# Nanobody mutants against polyhydroxyalkanoic acid synthase

The target was a polyhydroxyalkanoic acid synthase sequence from Alphaproteobacteria, possibly a single domain of the protein. Its site was largely hydrophobic, a methionine-rich patch of helix and loop.

Target sequence: MSNPLVIDIPHKLDRAEVRRRMAAKVGDLPKHIPGGMAEVRSSWPSEDRMNVVVSAMGQDVVCDLDVQDHLVRVSLVLPPLLGMMSGMIEAVVRERGRSVLEDKRKD

Starting nanobody: QVQLQESGGGLVQAGGSLRLSCAASGSISGIAFRGWYRQAPGKQRELVAVINSRRASYADSVKGRFTISRDNAKNTVYLQMDSLRPEDTAVYYCNAIEESSFPKQYWGQGTQVTVSS

Folding the sequences together gives this model.
Amino acid sequence: MSNPLVIDIPHKLDRAEVRRRMAAKVGDLPKHIPGGMAEVRSSWPSEDRMNVVVSAMGQDVVCDLDVQDHLVRVSLVLPPLLGMMSGMIEAVVRERGRSVLEDKRKD
Amino acid sequence: QVQLQESGGGLVQAGGSLRLSCAASGSISGIAFRGWYRQAPGKQRELVAVINSRRASYADSVKGRFTISRDNAKNTVYLQMDSLRPEDTAVYYCNAIEESSFPKQYWGQGTQVTVSS
Repeated sequence: MSNPLVIDIPHKLDRAEVRRRMAAKVGDLPKHIPGGMAEVRSSWPSEDRMNVVVSAMGQDVVCDLDVQDHLVRVSLVLPPLLGMMSGMIEAVVRERGRSVLEDKRKD
Repeated sequence: QVQLQESGGGLVQAGGSLRLSCAASGSISGIAFRGWYRQAPGKQRELVAVINSRRASYADSVKGRFTISRDNAKNTVYLQMDSLRPEDTAVYYCNAIEESSFPKQYWGQGTQVTVSS
């Protein structure tokens, strides 16, 4: 049984804006995935929970995103073959999440 | 600016062996992962083997039969393929990945491996 990789991405937005950006940006995920072609499936099992499955390179990565007041908690289940890349995958997720959730007000 | 050049593909009988080579040139200091992928007709490209500075990892379908290794002096990565099966028939691509929060990857042109029964 694989333990998920858990990444907390802070934000200063309200939940509705976070949900809007996540929905708008999920289609851009294939551009950031090593190995080229990827398929992305997403759904919202509840108002503040998003499930994303990324299928690439013969592997599936299952993502659960939990929208909270001050952060989005991302849980990734990595297949064993990708395990050595987990540090890089975490760095990518943190940076993409930061960019998507960036508060563009000055400070 | 990393260039990758594969060699060693060809036609081989089932049960046979081949060794693929992937020479890298250019600015390779940032490369953290080298790997081999394959794509059979009508299928998605799949990761076969990957190596970093410390260890290698393999797809279940090739574990025990394929070995990835590297020669740092030659900037070359190898895939030793033993006990080949017809289902290993594919175009094999080598790959190099810069480690960062914006990973850049580089691909070779591919080399055909055909395993006849």

Nothing here was made or tested, and all structures and binding effects were computed. Numbering is sequential along each chain, with no antibody scheme. Mutations were always in the nanobody, and each mutant was built on and compared with the baseline, the best design up to that point.

In the starting model, the nanobody's Phe33 (CDR1) and Val50 (CDR2) lay against target Met84 and Met85, with Phe33 also reaching Met88. CDR3 met the target helix at Met88, Ala91, Val92 and Glu95. Framework Leu47 formed a backbone hydrogen bond with target Met57.

## F33W/F102L

In a word, the prediction for F33W/F102L was "worse". Trp33 kept the target methionines and Leu102, in CDR3, still met target Glu95. However, the nanobody's Val50 lost target Met85 and its Glu99 lost Met88, perhaps because the larger indole shifted the fit.

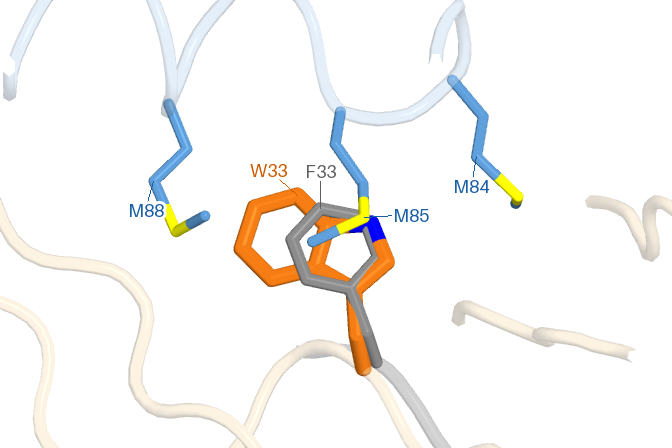
F33W by target Met84, Met85 and Met88, with the old side chain gray, the new one orange and target residues blue. Only one of the repeated predictions is pictured each time, with dashes for its possible hydrogen bonds; the text counts only contacts that most of the models share.

## S57A/F102G

In our computational screen, S57A/F102G was predicted to weaken binding. CDR2 position 57 stayed at the fringe of the site. Glycine, having no side chain, gave up Phe102's contact with target Glu95, and the nanobody's Glu99 lost target Met88. The baseline stayed.

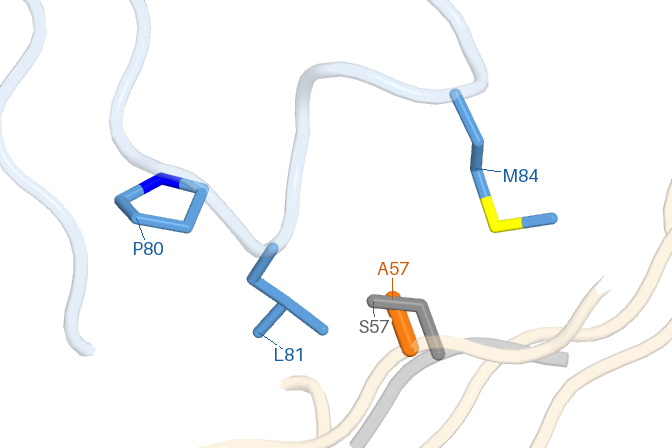
S57A by target Pro80, Leu81 and Met84.

## F33L/F102W

The predicted affinity of F33L/F102W came out far behind the baseline. The mutant could not be placed reliably on the target, so its contacts were unknown. Aromatic rings pair well with methionine sulfur, and losing one at 33 may have hurt, as may the added bulk at 102.

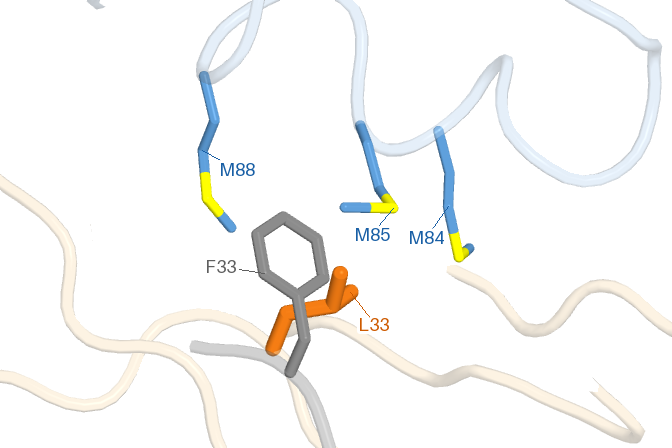
F33L by target Met84, Met85 and Met88.

## S101P/Q105F

The one-word forecast for S101P/Q105F was "better". In CDR3, Pro101 kept serine's contacts with target Ala91 and Glu95. Phe105 stayed against target Pro34 but lost glutamine's hydrogen bond to the Gly35 backbone, while the nanobody's Ile97 gained target Met85. Proline may have stiffened the loop, and aromatic rings stack well on prolines, though neither mutation was tried alone. Both were carried into the new baseline.

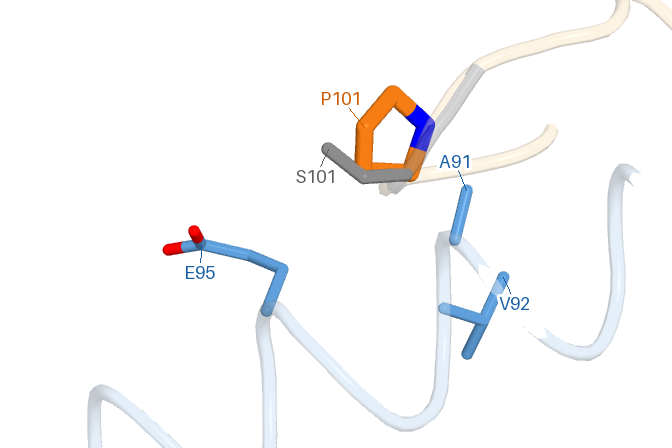
S101P by target Ala91, Val92 and Glu95.

## R55S/F102N

Our screen predicted that R55S/F102N would leave binding about unchanged. In the baseline, CDR2's Arg55 rested on target Met84 and Phe102 on target Glu95. The smaller, polar replacements only grazed those partners, suggesting that neither contact was essential. The baseline was kept.

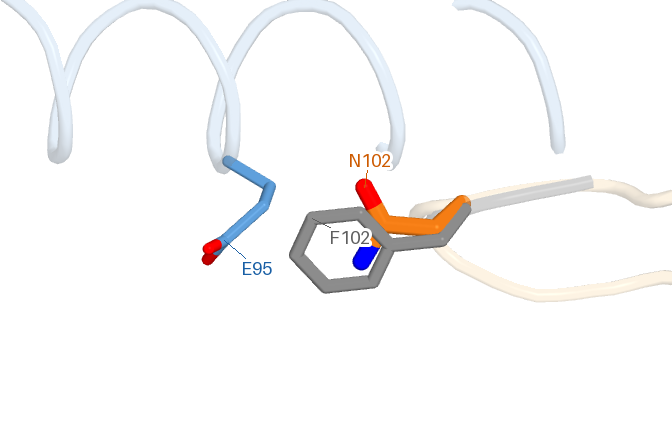
F102N by target Glu95.

## R55L/P101Y

In modelled affinity, R55L/P101Y fell far behind the baseline. Leu55 only brushed target Met84. Tyr101 kept target Glu95 but lost Ala91, and neighbouring Phe102 came off Glu95. Since the previous mutant tolerated similar loosening at 55 and 102, the bulky tyrosine was the likelier cause.

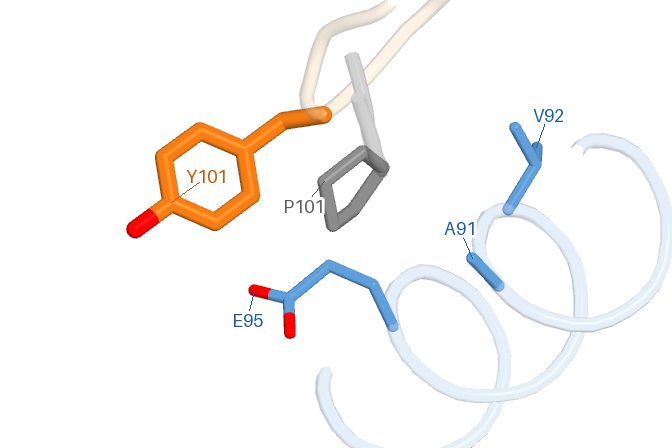
P101Y by target Ala91, Val92 and Glu95.

## F33M/S100W

Put briefly, F33M/S100W was predicted to be much worse. No dependable binding mode emerged. A flexible chain replaced the ring among the target methionines, and a large indole replaced a CDR3 serine that had only skimmed target Met88 and Val92. Either could have disturbed the fit.

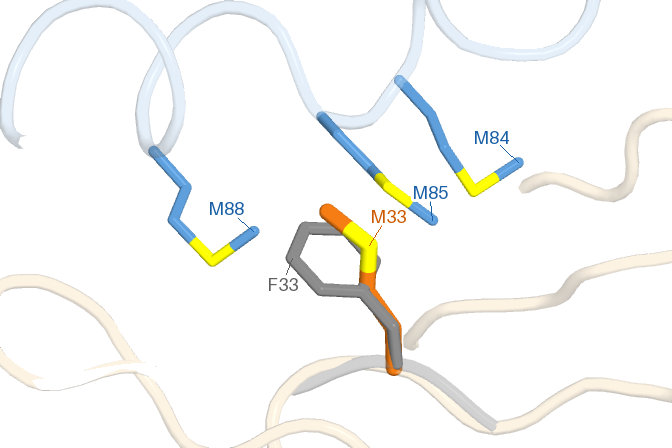
F33M, laid onto the earlier design's pose, by target Met84, Met85 and Met88.

## S57L/F105R

The screen predicted that S57L/F105R would weaken binding sharply. Its position on the target was uncertain. Leucine added bulk near target Pro80, Leu81 and Met84, while arginine put a charge where Phe105 had met target Pro34, plausibly a poor match for that nonpolar ring.

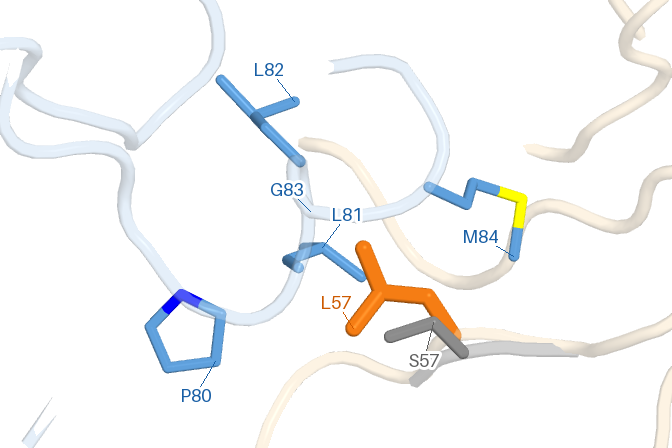
S57L, laid onto the earlier design's pose, by target Pro80, Leu81, Leu82, Gly83 and Met84.

## Y58F/S100T

The computed affinity of Y58F/S100T came out behind the baseline. Removing a hydroxyl in CDR2 and adding a methyl in CDR3 left the same faint contacts, with target Leu81 at position 58 and target Met88 and Val92 at position 100. The contacts did not explain the loss.

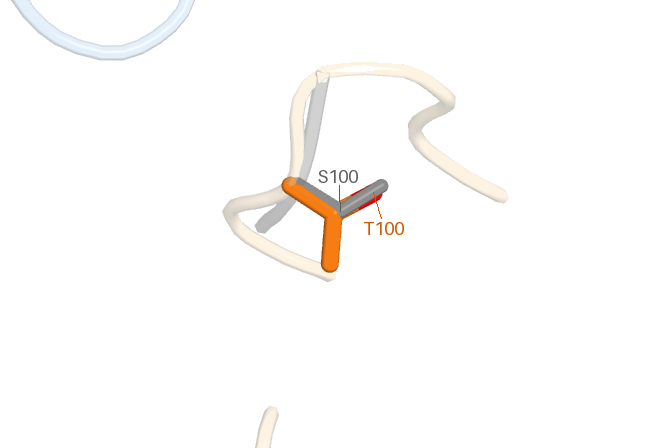
S100T, with no target residue close enough to be drawn.

## I97L/S100E

In short, the forecast for I97L/S100E was "much worse". The complex could not be modelled with confidence. Ile97 had sat against target Met85 and Met88, where leucine's different branching may have fitted poorly. Glu100 may also have brought an unwelcome charge near the hydrophobic patch.

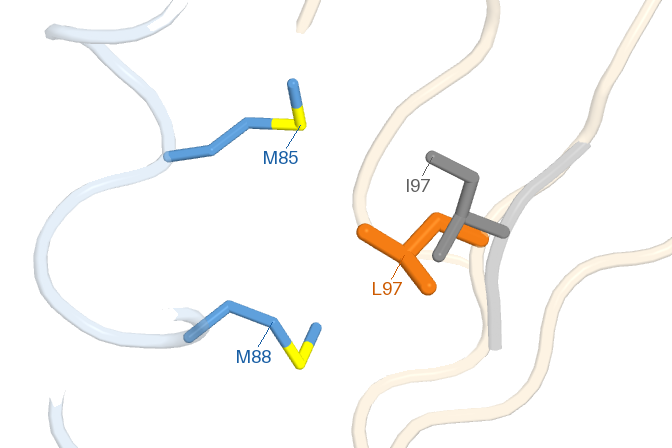
I97L by target Met85 and Met88.

## A59V/E99T

In our screen, A59V/E99T was predicted to weaken binding greatly. Val59 in CDR2 made firmer contact with target Leu81 than alanine had, but Thr99 in CDR3 nearly let go of target Met88. The nanobody's Val50 and Ile97 lost Met85, and its Pro101 lost Ala91. A local gain thus came with wider loosening.

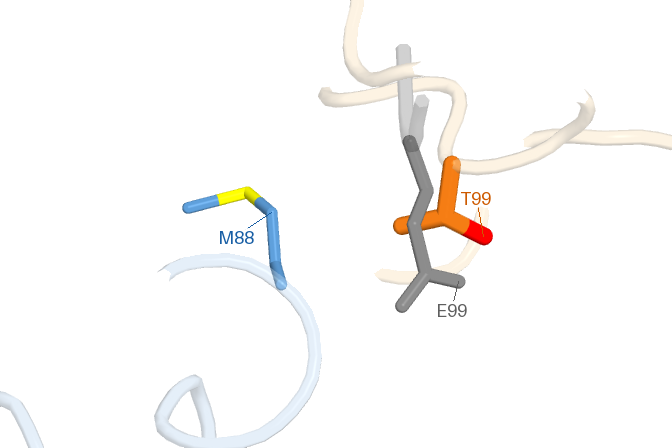
E99T by target Met88.

## P101I/P103V

For predicted affinity, P101I/P103V trailed the baseline by a wide margin. No trustworthy placement was found. Pro101 had lain against target Ala91 and Glu95, and Pro103 against Met88 and Val92. The replacements were hydrophobic too, so the prolines may have mattered for shaping CDR3.

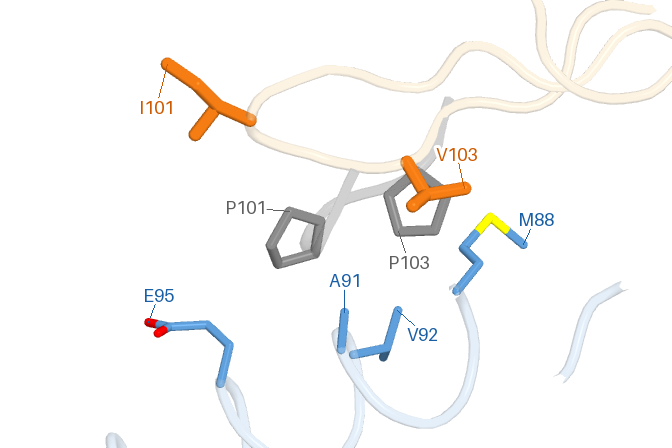
P101I/P103V, laid onto the earlier design's pose, by target Met88, Ala91, Val92 and Glu95.

## S57A/P103L

Summed up, the prediction for S57A/P103L was "far worse". Ala57 settled against target Leu81 and Leu103 kept target Met88 and Val92, although the nanobody's Glu99 lost Met88. That seemed too little to explain the drop, which may have reflected losing proline's backbone constraint.

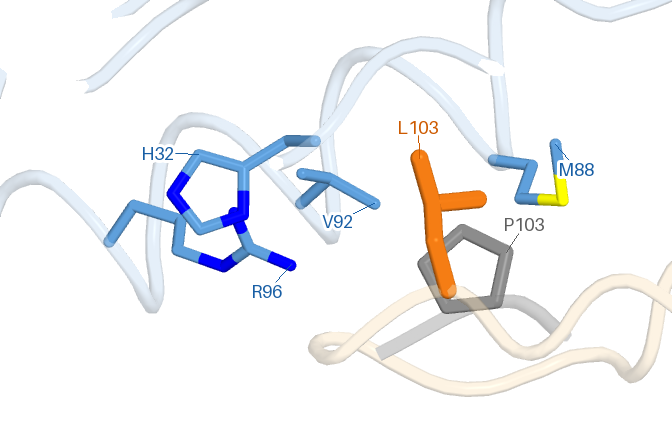
P103L by target His32, Met88, Val92 and Arg96.

## I51G/F105N

Our screen predicted much weaker binding for I51G/F105N. The model gave no reliable arrangement of the complex. Ile51 in CDR2 had hardly reached target Met84, but this residue usually supports the nanobody's own core, which glycine could loosen. Asn105 also removed the aromatic partner of target Pro34.

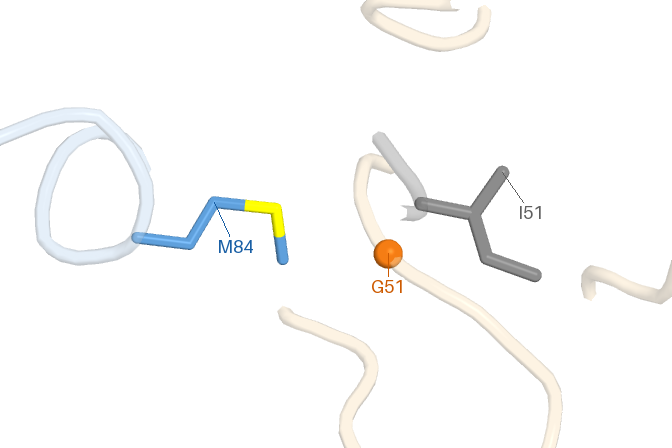
I51G, laid onto the earlier design's pose, by target Met84.

## V50P/E99A

The predicted affinity of V50P/E99A came out ahead of the baseline. Pro50 kept target Met84 and exchanged Met85 for Leu81. Ala99 held target Met88 without glutamate's charge, which may have suited this nonpolar surface. The two effects were not separated, and both mutations joined the baseline.

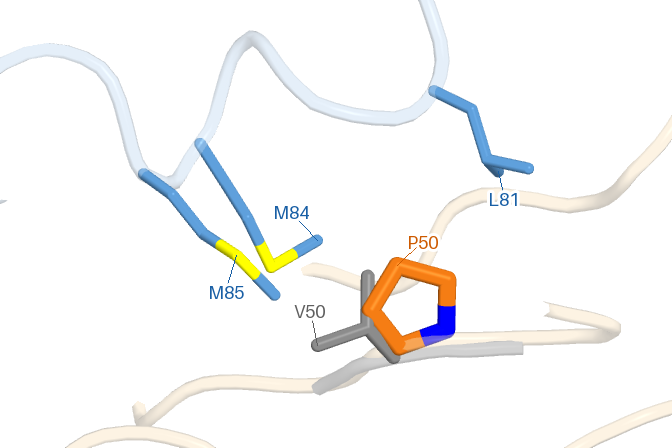
V50P by target Leu81, Met84 and Met85.

## F33L/S57T

In brief, F33L/S57T was predicted to be much worse. Its placement was unreliable, as with the other mutants lacking an aromatic ring at 33. That pattern pointed to the ring's contact with the target methionines, although threonine's extra methyl near target Leu81 could have contributed.

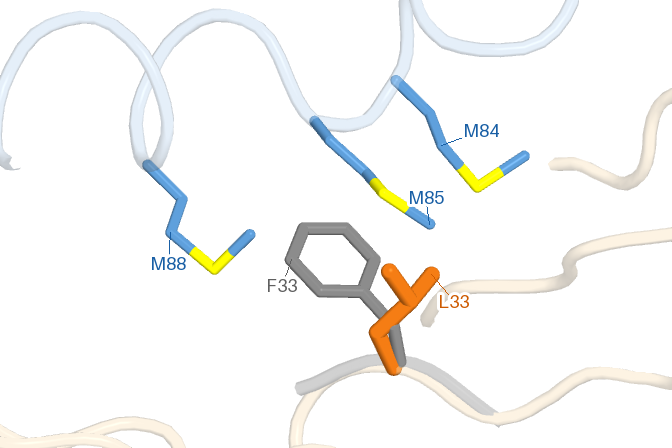
F33L, laid onto the earlier design's pose, by target Met84, Met85 and Met88.

## Final design and what the target wants

The best design was V50P/E99A/S101P/Q105F, predicted to bind far better than the start and modelled with a confident interface.

Final sequence: QVQLQESGGGLVQAGGSLRLSCAASGSISGIAFRGWYRQAPGKQRELVAPINSRRASYADSVKGRFTISRDNAKNTVYLQMDSLRPEDTAVYYCNAIEASPFPKFYWGQGTQVTVSS

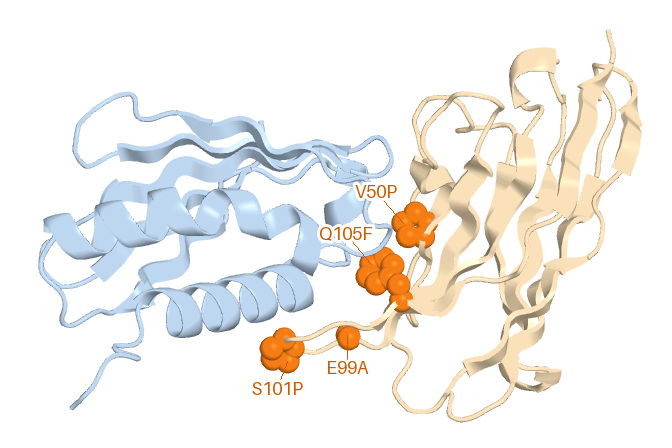
The final complex, with the target pale blue, the nanobody pale orange and side chains that differ from the start as orange spheres.

The predictions favored close, nonpolar packing around target Met84, Met85 and Met88, supplied by the nanobody's Phe33 and Ile97 and flanked by compact Pro50 and uncharged Ala99. Along the target helix they favored prolines at 101 and 103, and against target Pro34, a phenylalanine at 105. Framework Tyr37, Leu47 and Trp107, never varied, contacted target Met57, with Leu47 retaining its backbone hydrogen bond. Positions 55 and 102 tolerated serine and asparagine together.

Because mutations came in pairs, the cautions were tentative. The predictions disfavored replacing Phe33, Ile97 or either CDR3 proline, putting polar or charged residues at 105, and enlarging Ser57 or Ser100. Shape seemed to matter more than added hydrophobic bulk.